Q: The target is the Ribosomal protein eL8/eL30/eS12/Gadd45 domain-containing protein, and its sequence, possibly one domain of the whole, is: MSDLNKLIKAKVKEGKVIMGYGEVLKLLKTQKLKKVVYANNLPADKIKMIEHNSKISKTDIEEYQGNGMDLGLVCGKPFSVGVIAIKGSEK
The binder is a nanobody, numbered straight along its chain, and its starting sequence is: QVQLVESGGGSVQAGGSLRLSCAASGYISDFLSVGWFRQAPGKEREGVAALRVVLEKPYYADSVKGRFTVSLDNAKNTVYLQMNSLKPEDTALYYCAAGNKPSPGELSGSRYEYWGQGTQVTVSA

Folding the sequences together gives this model.
Amino acid sequence: MSDLNKLIKAKVKEGKVIMGYGEVLKLLKTQKLKKVVYANNLPADKIKMIEHNSKISKTDIEEYQGNGMDLGLVCGKPFSVGVIAIKGSEK
Amino acid sequence: QVQLVESGGGSVQAGGSLRLSCAASGYISDFLSVGWFRQAPGKEREGVAALRVVLEKPYYADSVKGRFTVSLDNAKNTVYLQMNSLKPEDTALYYCAAGNKPSPGELSGSRYEYWGQGTQVTVSA
């Protein structure tokens, strides 16, 4: 199991994962997130948009080595998930 | 429909430096990644350096880390490869590439859709 998969599964269990391109983009425009992860089949225009907003918010961003169904599975969902955000720690 | 043209290749003694340029006919900002590949005679083409365009995040092969620097000048629509501390093993035909395809990594050739014709770099002992 990859370190990224372990992080995602842990953060899903903690209720700290936001799923969906639109919701993640909205959050990126207003705050720094711990990490954004996108499926490797996300269309390039969407990838560029989340990259742009991640750069502005100084959020770490990573390409998942799998498609949207693979990312959905790691998130415990029976459907494709193109983008997720992992929220920062609440202390 | 994007054409890529490399320049700046040449011959240099070991320890020397060269700067390669890659001019594009279309906007480089339209791509996720731009990069440099090289192929020595009798060897497979290998990724050398790449840049995630929007993030301005560079990626390097282990063999060139600390010696090569990839950069982008958006105003000139040009990608550069600064090559320092050159070694004879760096001798190769160097290709510029740009693309948007999914891939296992930034230095994988399968990510890149457009390729230049290459510029020769020769490093003598």
């Amino acid at each position: 199991m990859s370190d990224l998969n372990k992080l995602i599964k842990a953060k899903v269990k903690e209720g700290k994962v936001i799923m969906g391109y639109g919701e993640v983009l909205k959050l990126l425009k207003t705050q720094k997130l711990k990490k954004v992860v996108y499926a490797n089949n996300l269309p390039a225009d969407k990838i560029k948009m989340i990259e742009h907003n991640s750069k502005i918010s100084k959020t770490d961003i990573e390409e998942y080595q799998g498609n949207g169904m693979d990312l959905g599975l790691v998130c415990g969902k029976p459907f494709s998930v193109g983008v997720i955000a992992i929220k920062g720690s609440e202390k | 429909q994007v054409q890529l043209v490399e320049s700046g290749g040449g011959s240099v003694q070991a320890g020397g430096s060269l700067r390669l340029s890659c001019a594009a006919s279309g906007y480089i900002s339209d791509f996720l990644s731009v990069g440099w590949f090289r192929q020595a005679p009798g060897k497979e083409r290998e990724g050398v350096a790449a840049l995630r365009v929007v993030l301005e995040k560079p990626y390097y092969a282990d063999s060139v880390k600390g010696r090569f620097t990839v950069s982008l000048d958006n105003a000139k629509n040009t990608v550069y490869l600064q090559m320092n501390s050159l070694k004879p093993e760096d001798t190769a035909l160097y290709y510029c590439a740009a693309g948007n395809k999914p891939s296992p990594g930034e230095l994988s050739g399968s990510r890149y859709e457009y390729w230049g014709q290459g510029t020769q770099v020769t490093v003598s002992a």
The structures and the verdicts on binding are all computed, and no experiment stands behind them. The first step is P104G, in CDR3. P104 only grazes Q65, in a loop of the target. Does the binder bind the target better with P104G?

A: No, about the same, by prediction. G104 makes an equally slight contact, now with the target's E63, while the binder's P102 comes to rest against I47. With so little contact at 104 before or after, a small effect is unsurprising. The starting design stays the running best, with P104 in place.

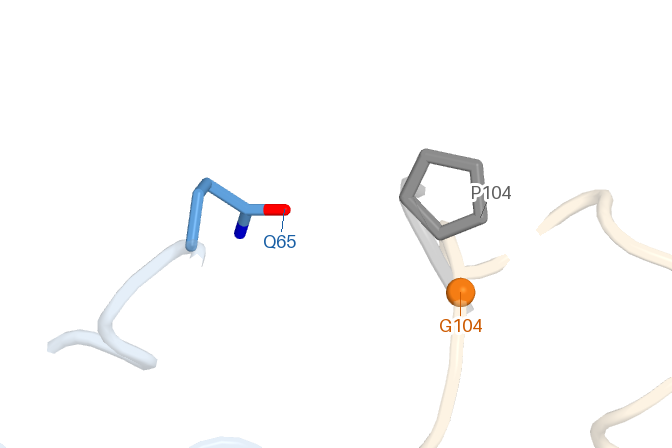
Close-up of P104G near the target's Q65, with the old side chain in gray, the new one in orange and the target's residues in blue. Each close-up shows one of several predicted models, with close polar atoms joined by dashes; some don't hold up in repeat predictions, and the text doesn't count them.

Q: The next step pairs L32I in CDR1 with S103G in CDR3. L32 sits against I47 on a target helix, and S103 has only a passing contact with E63. Is it correct to say that the L32I and S103G variant outperforms the running best in binding the target?

A: Correct; it is predicted to outperform it by a large margin. I32 now reaches both A44 and I47, and the backbone of G103 hydrogen-bonds to E63 and Q65. P102 also gains contact with N40, though V54 loses its backbone hydrogen bond to K55. Isoleucine keeps the greasy character that suits A44 and I47, and glycine's small size may let the loop come closer. The two substitutions arrive together, so neither can claim the gain alone. Both are carried forward.

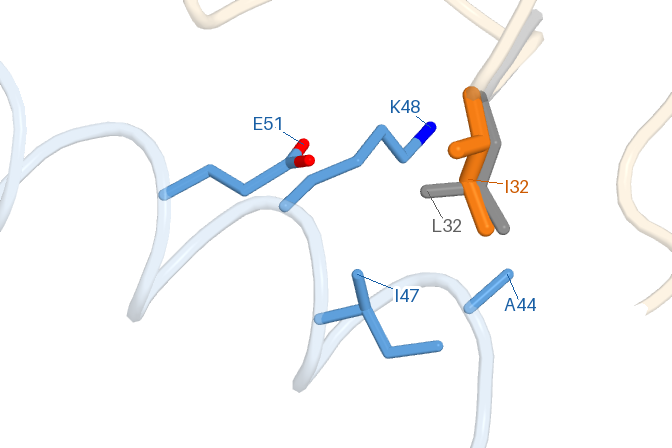
Close-up of L32I beside the target's A44, I47, K48 and E51.

Q: Now D30G and F31I, neighbours in CDR1. The backbone of D30 hydrogen-bonds to the target's K48, and F31 touches K48 only lightly. Is the D30G and F31I variant a stronger binder?

A: No, it's predicted to be a weaker binder. The backbone hydrogen bond to K48 passes to I31, leaving G30 with a faint contact to A44 and K48. Over in CDR3, N100 no longer rests against A44. One possible reason is that the pair removes both a negative charge near K48 and an aromatic ring, but the step can't say which loss matters. The running best keeps D30 and F31.

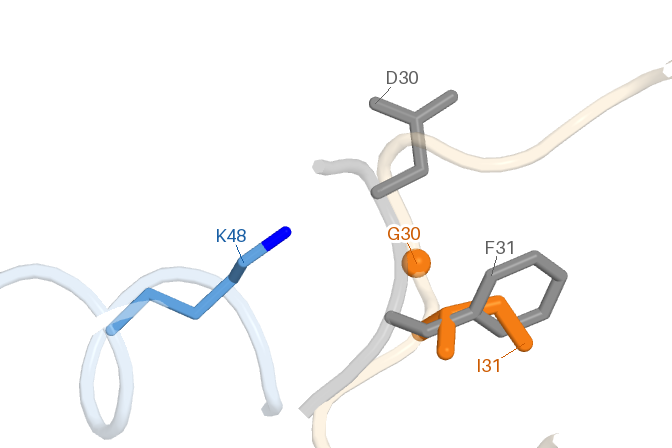
Close-up of D30G and F31I beside the target's K48.

Q: The next step makes three substitutions: S29G and S33D in CDR1, and P104G again, this time alongside I32 and G103. S29 brushes K48, S33 has no lasting contact with the target, and P104 lightly touches Q65. Estimate whether S29G, S33D and P104G together improve, impair or maintain binding.

A: Likely improve, according to the predictions. None of the three new residues makes a substantial contact: G29 and D33 have no lasting one, and G104 only skims E63 and Q65. The gains appear at residues that haven't changed. I32 now also sits against K48, R52 against E51, and the backbone of V54 regains its hydrogen bond to K55. Perhaps the substitutions act indirectly, through the shape of the loops, but the contacts don't show which one helps. All three join the running best.

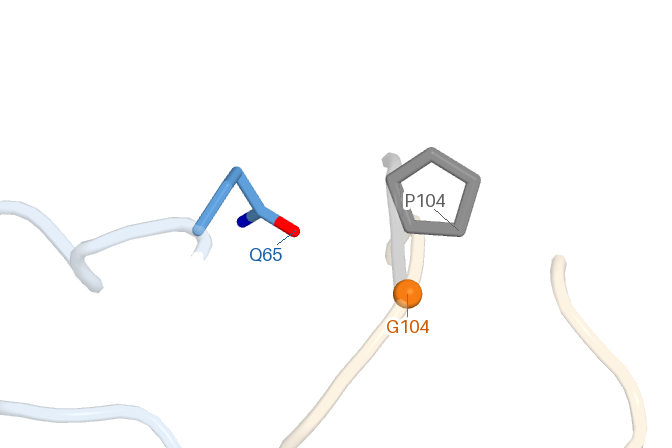
Close-up of P104G near the target's Q65.

Q: Next is R111A, in CDR3. R111 forms a salt bridge with E63, on a strand of the target. Is the R111A variant worth pursuing for binding?

A: No, it is predicted to bind far worse. The model no longer settles on a trustworthy placement for the binder, so there are no new contacts to read. Alanine is small and uncharged and can't answer the negative charge of E63, which probably explains much of the loss. R111 stays.

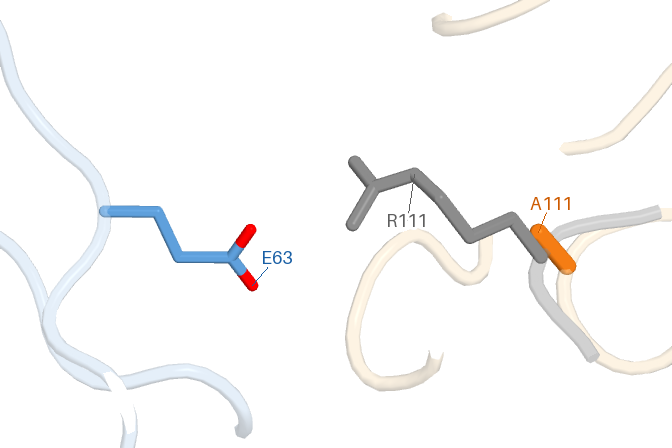
Close-up of R111A beside the target's E63.

Q: L55I is a quieter substitution, in CDR2. L55 lies against E51 on the helix and I61 on a strand. Would the L55I variant hurt the binder's grip on the target?

A: Yes, it is expected to weaken binding. I55 still meets both E51 and I61, but the neighbouring V54 loses its contact with K48. Isoleucine is as greasy as leucine but branches closer to the backbone, so a difference in shape may be what disturbs the neighbour. The running best keeps L55.

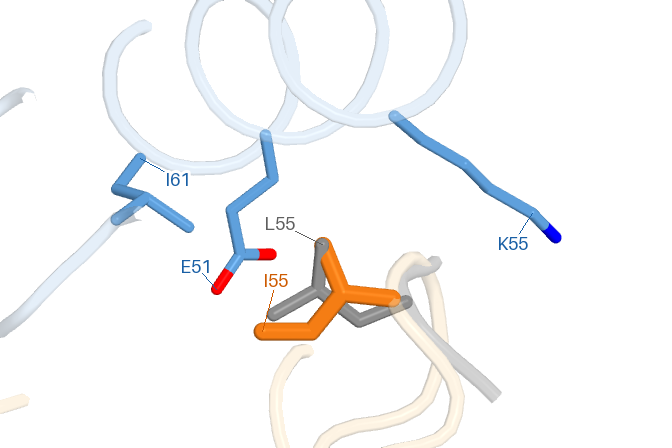
Close-up of L55I beside the target's E51, K55 and I61.

Q: The next step joins E56L in CDR2 with G104S in CDR3. E56 forms a salt bridge with the target's K55, and G104 lightly touches E63 and Q65. Does the binder bind the target better with E56L and G104S?

A: No, much worse, as modelled. The predicted complex loses its reliable arrangement, so the fate of each contact is unknown. Leucine offers K55 neither charge nor polarity, which may contribute, but G104S changes at the same time and the blame can't be divided. E56 and G104 both remain.

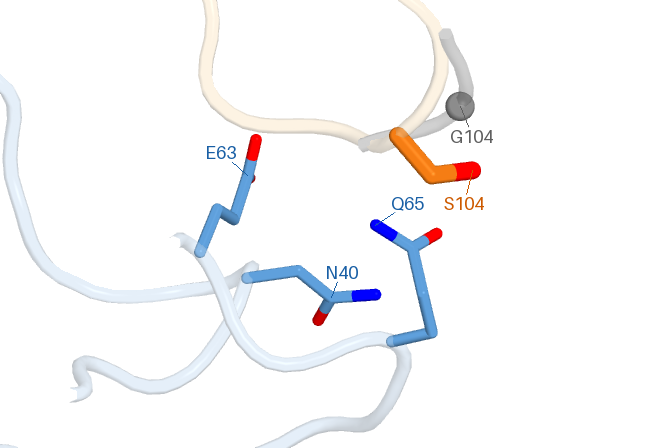
Close-up of G104S near the target's N40, E63 and Q65.

Q: V54I comes next, in CDR2. V54 rests against K48, E51 and H52 along the target helix, and its backbone hydrogen-bonds to K55. Is it correct to say that the V54I variant outperforms the running best in binding the target?

A: Correct; it is predicted to outperform it. I54 keeps every one of those contacts, including the backbone hydrogen bond. As the list of contacts is unchanged, the likeliest reason is size: isoleucine has one more carbon than valine with which to cover the same helix. This substitution stands alone, so the predicted gain belongs to it, and I54 enters the running best.

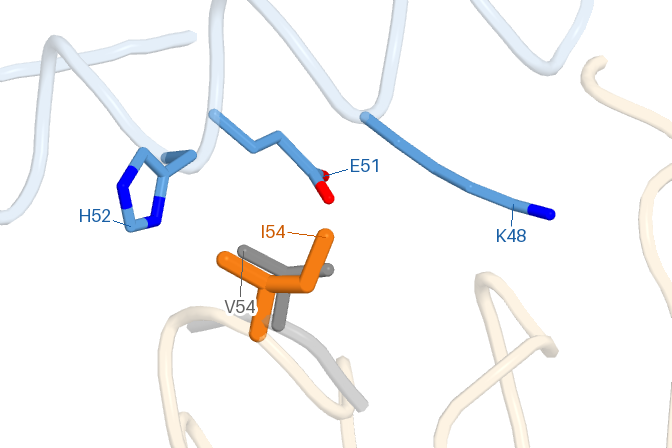
Close-up of V54I beside the target's K48, E51 and H52.

Q: Now three substitutions at once: I32T in CDR1, R52Y in CDR2 and P102E in CDR3. I32 sits against A44, I47 and K48. R52 hydrogen-bonds to Y38 and forms a salt bridge with E51. P102 rests against N40 and I47. Is this variant a stronger binder?

A: No, it's predicted to be a far weaker binder, with no dependable placement left to examine. The three substitutions reduce greasy contact near I47, remove a positive charge facing E51, and put a negative charge where proline sat. Any of these could do harm, but the step doesn't separate them. I32, R52 and P102 stay.

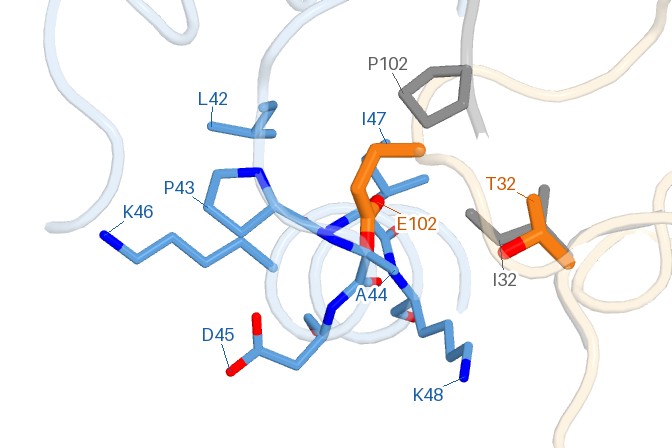
Close-up of P102E and I32T, laid onto the earlier design's pose, near the target's L42, P43, A44, D45, K46, I47 and K48.

Q: The next step is R52E in CDR2 with G104Y in CDR3. R52 has the same contacts with Y38 and E51 as before, and G104 still only grazes E63 and Q65. Estimate whether R52E and G104Y improve, impair or maintain binding.

A: Likely impair, and the predicted loss is large. Again the model gives no pose firm enough to read. R52E sets a negative charge where the target already presents E51, so repulsion is a reasonable suspect. The bulky tyrosine at 104 could also contribute. Neither substitution is kept.

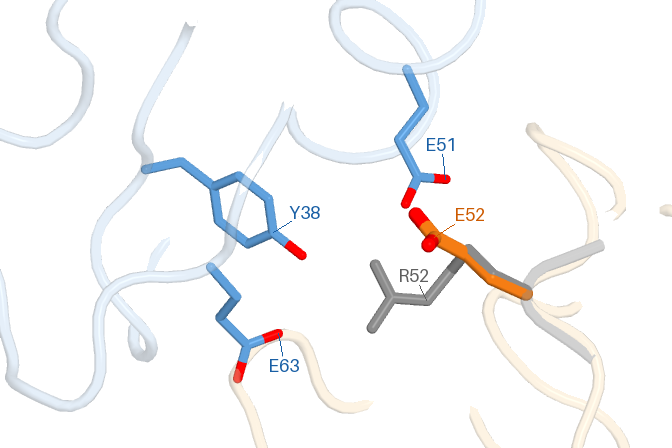
Close-up of R52E, laid onto the earlier design's pose, beside the target's Y38, E51 and E63.

Q: N100D is a single substitution in CDR3. N100 rests against A44 and hydrogen-bonds to K48. Is the N100D variant worth pursuing for binding?

A: No, it is predicted to bind worse. D100 still rests against A44, and it swaps the hydrogen bond for a salt bridge with K48. On paper that looks like a fair trade or better, so the contacts don't explain the result. The running best keeps N100.

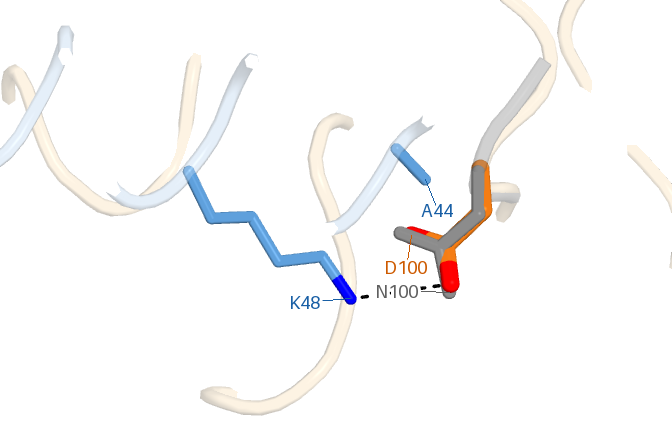
Close-up of N100D beside the target's A44 and K48.

Q: The next step combines I54E in CDR2 with G104N in CDR3. I54 covers K48, E51 and H52, with its backbone hydrogen-bonded to K55, while G104 has its usual light touch on E63 and Q65. Would the I54E and G104N variant hurt the binder's grip on the target?

A: Yes, it would weaken binding severely, by prediction, and the binder's placement becomes unreliable. Glutamate replaces a greasy side chain with a charged one and brings a negative charge near E51, which may outweigh any attraction to K48. G104N came along too, so its share is unknown. I54 and G104 stay.

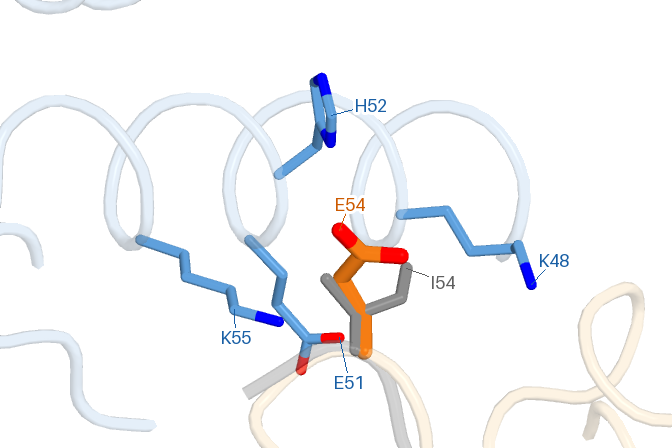
Close-up of I54E beside the target's K48, E51, H52 and K55.

Q: R111 returns, this time as R111Y. The arginine still holds its salt bridge with E63. Does the binder bind the target better with R111Y?

A: No, far worse, according to the predictions. Y111 makes no lasting contact with the target, and elsewhere in CDR3 N100 loses A44 and P102 loses N40. Tyrosine is large and can hydrogen-bond, but it lacks the positive charge that pairs with E63, so charge seems to matter more here than bulk. R111 remains.

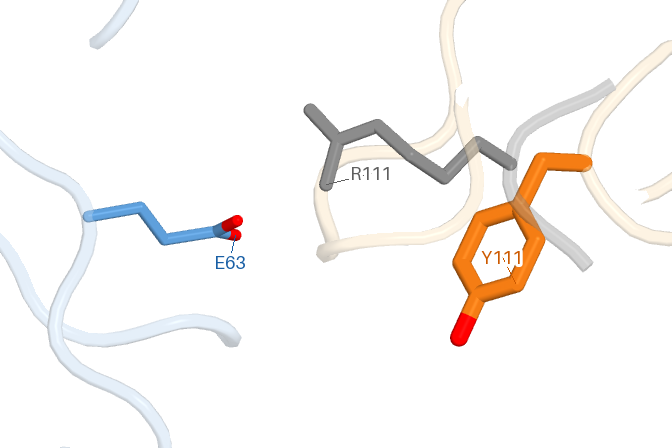
Close-up of R111Y beside the target's E63.

Q: The next step changes two neighbours in CDR2, L55N and E56Y. L55 lies against E51 and I61, and E56 forms its salt bridge with K55. Is it correct to say that the L55N and E56Y variant outperforms the running best in binding the target?

A: Incorrect; it is predicted to underperform badly, without a trustworthy pose. Asparagine puts a polar side chain where a greasy one met I61, which is a plausible cause. E56Y removes a charge facing K55 in the same step, so the damage can't be assigned. L55 and E56 are retained.

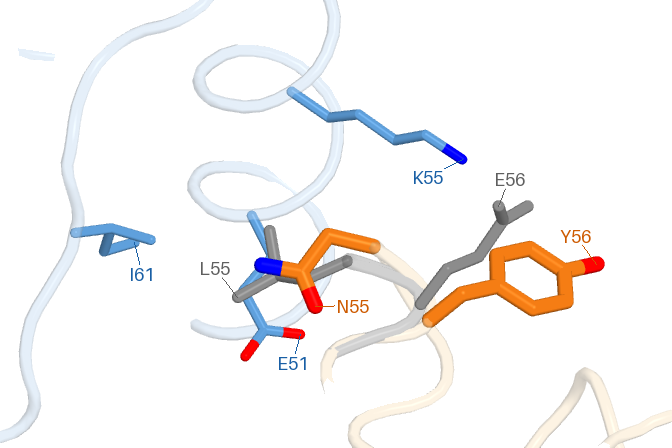
Close-up of L55N and E56Y, laid onto the earlier design's pose, beside the target's E51, K55 and I61.

Q: Now N100D is paired with R111E, both in CDR3. N100 contacts A44 and K48, and R111 is bridged to E63. Is the N100D and R111E variant a stronger binder?

A: No, it's a far weaker binder in the predictions, and its placement can't be relied on. R111E turns an attraction to E63 into a likely repulsion. N100D alone is predicted to be worse, though less drastically, so R111E probably adds to the harm. The running best is unchanged.

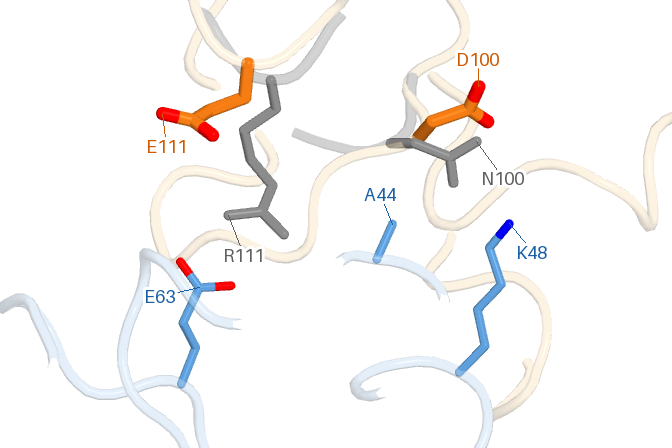
Close-up of N100D and R111E, laid onto the earlier design's pose, beside the target's A44, K48 and E63.

Q: Next come F31Y in CDR1 and E56Q in CDR2. F31 touches K48 lightly, and E56 has its salt bridge with K55. Estimate whether F31Y and E56Q improve, impair or maintain binding.

A: Likely maintain. Y31 has no lasting contact with the target, Q56 only skims K55, and N100 loses its hydrogen bond to K48. Glutamine is polar but uncharged, so the salt bridge goes, yet predicted binding holds. That bridge may therefore contribute little, unless F31Y compensates for its loss. Neither substitution is carried forward.

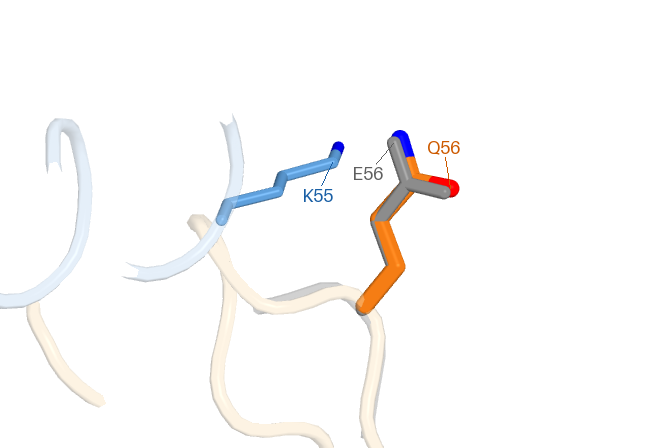
Close-up of E56Q beside the target's K55.

Q: Which design is the best overall, and how does it differ from the start?

A: It is the running best from the V54I step, predicted to bind far better than the starting design. It carries S29G, L32I, S33D, V54I, S103G and P104G, and its sequence is: QVQLVESGGGSVQAGGSLRLSCAASGYIGDFIDVGWFRQAPGKEREGVAALRVILEKPYYADSVKGRFTVSLDNAKNTVYLQMNSLKPEDTALYYCAAGNKPGGGELSGSRYEYWGQGTQVTVSA

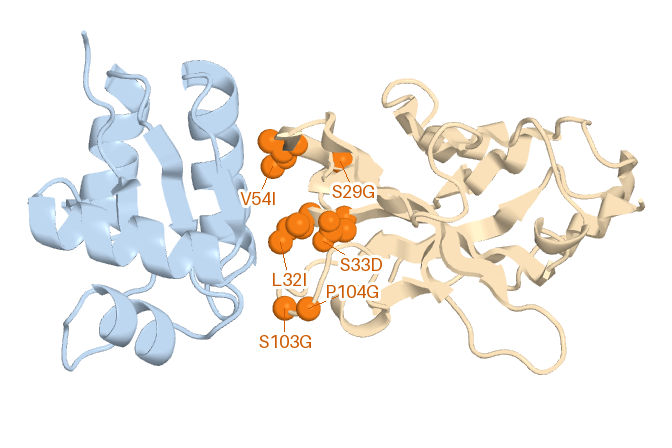
The whole final complex, with the target in pale blue, the binder in pale orange, and the side chains that differ from the start as orange spheres.

Q: What does this target want from a binder?

A: The predictions favor a greasy centre flanked by well-placed charges. At 32 and 54, isoleucine suits the helix around A44, I47, K48, E51 and H52. V54I is a gain on its own, whereas L32I is credited only jointly with S103G. Position 55 wants leucine against E51 and I61: even isoleucine is predicted to be worse. P102, against N40 and I47, is best left alone, although its only replacement, glutamate, was tried with two other substitutions.

The clearest charge requirement is arginine at 111, facing E63. Alanine and tyrosine each fail there on their own, and glutamate fails alongside N100D. Arginine at 52, near Y38 and E51, also looks important, but both of its replacements came with other changes. E56 can apparently become glutamine without a predicted loss, at least alongside F31Y, so its salt bridge with K55 looks less essential.

N100 should stay asparagine, since aspartate is predicted to be worse despite its salt bridge with K48. Glycine at 103 and 104 appears in the best design, where the backbone of G103 hydrogen-bonds to E63. Serine, tyrosine and asparagine at 104 all appear in failed variants, but never alone. D30 and F31 are safer kept than replaced together by glycine and isoleucine.

Above all, the predictions advise against losing the positive charge opposite E63. They also make it risky to put negative charge near E51 or E63, or polar side chains in the greasy contacts with I47 and I61.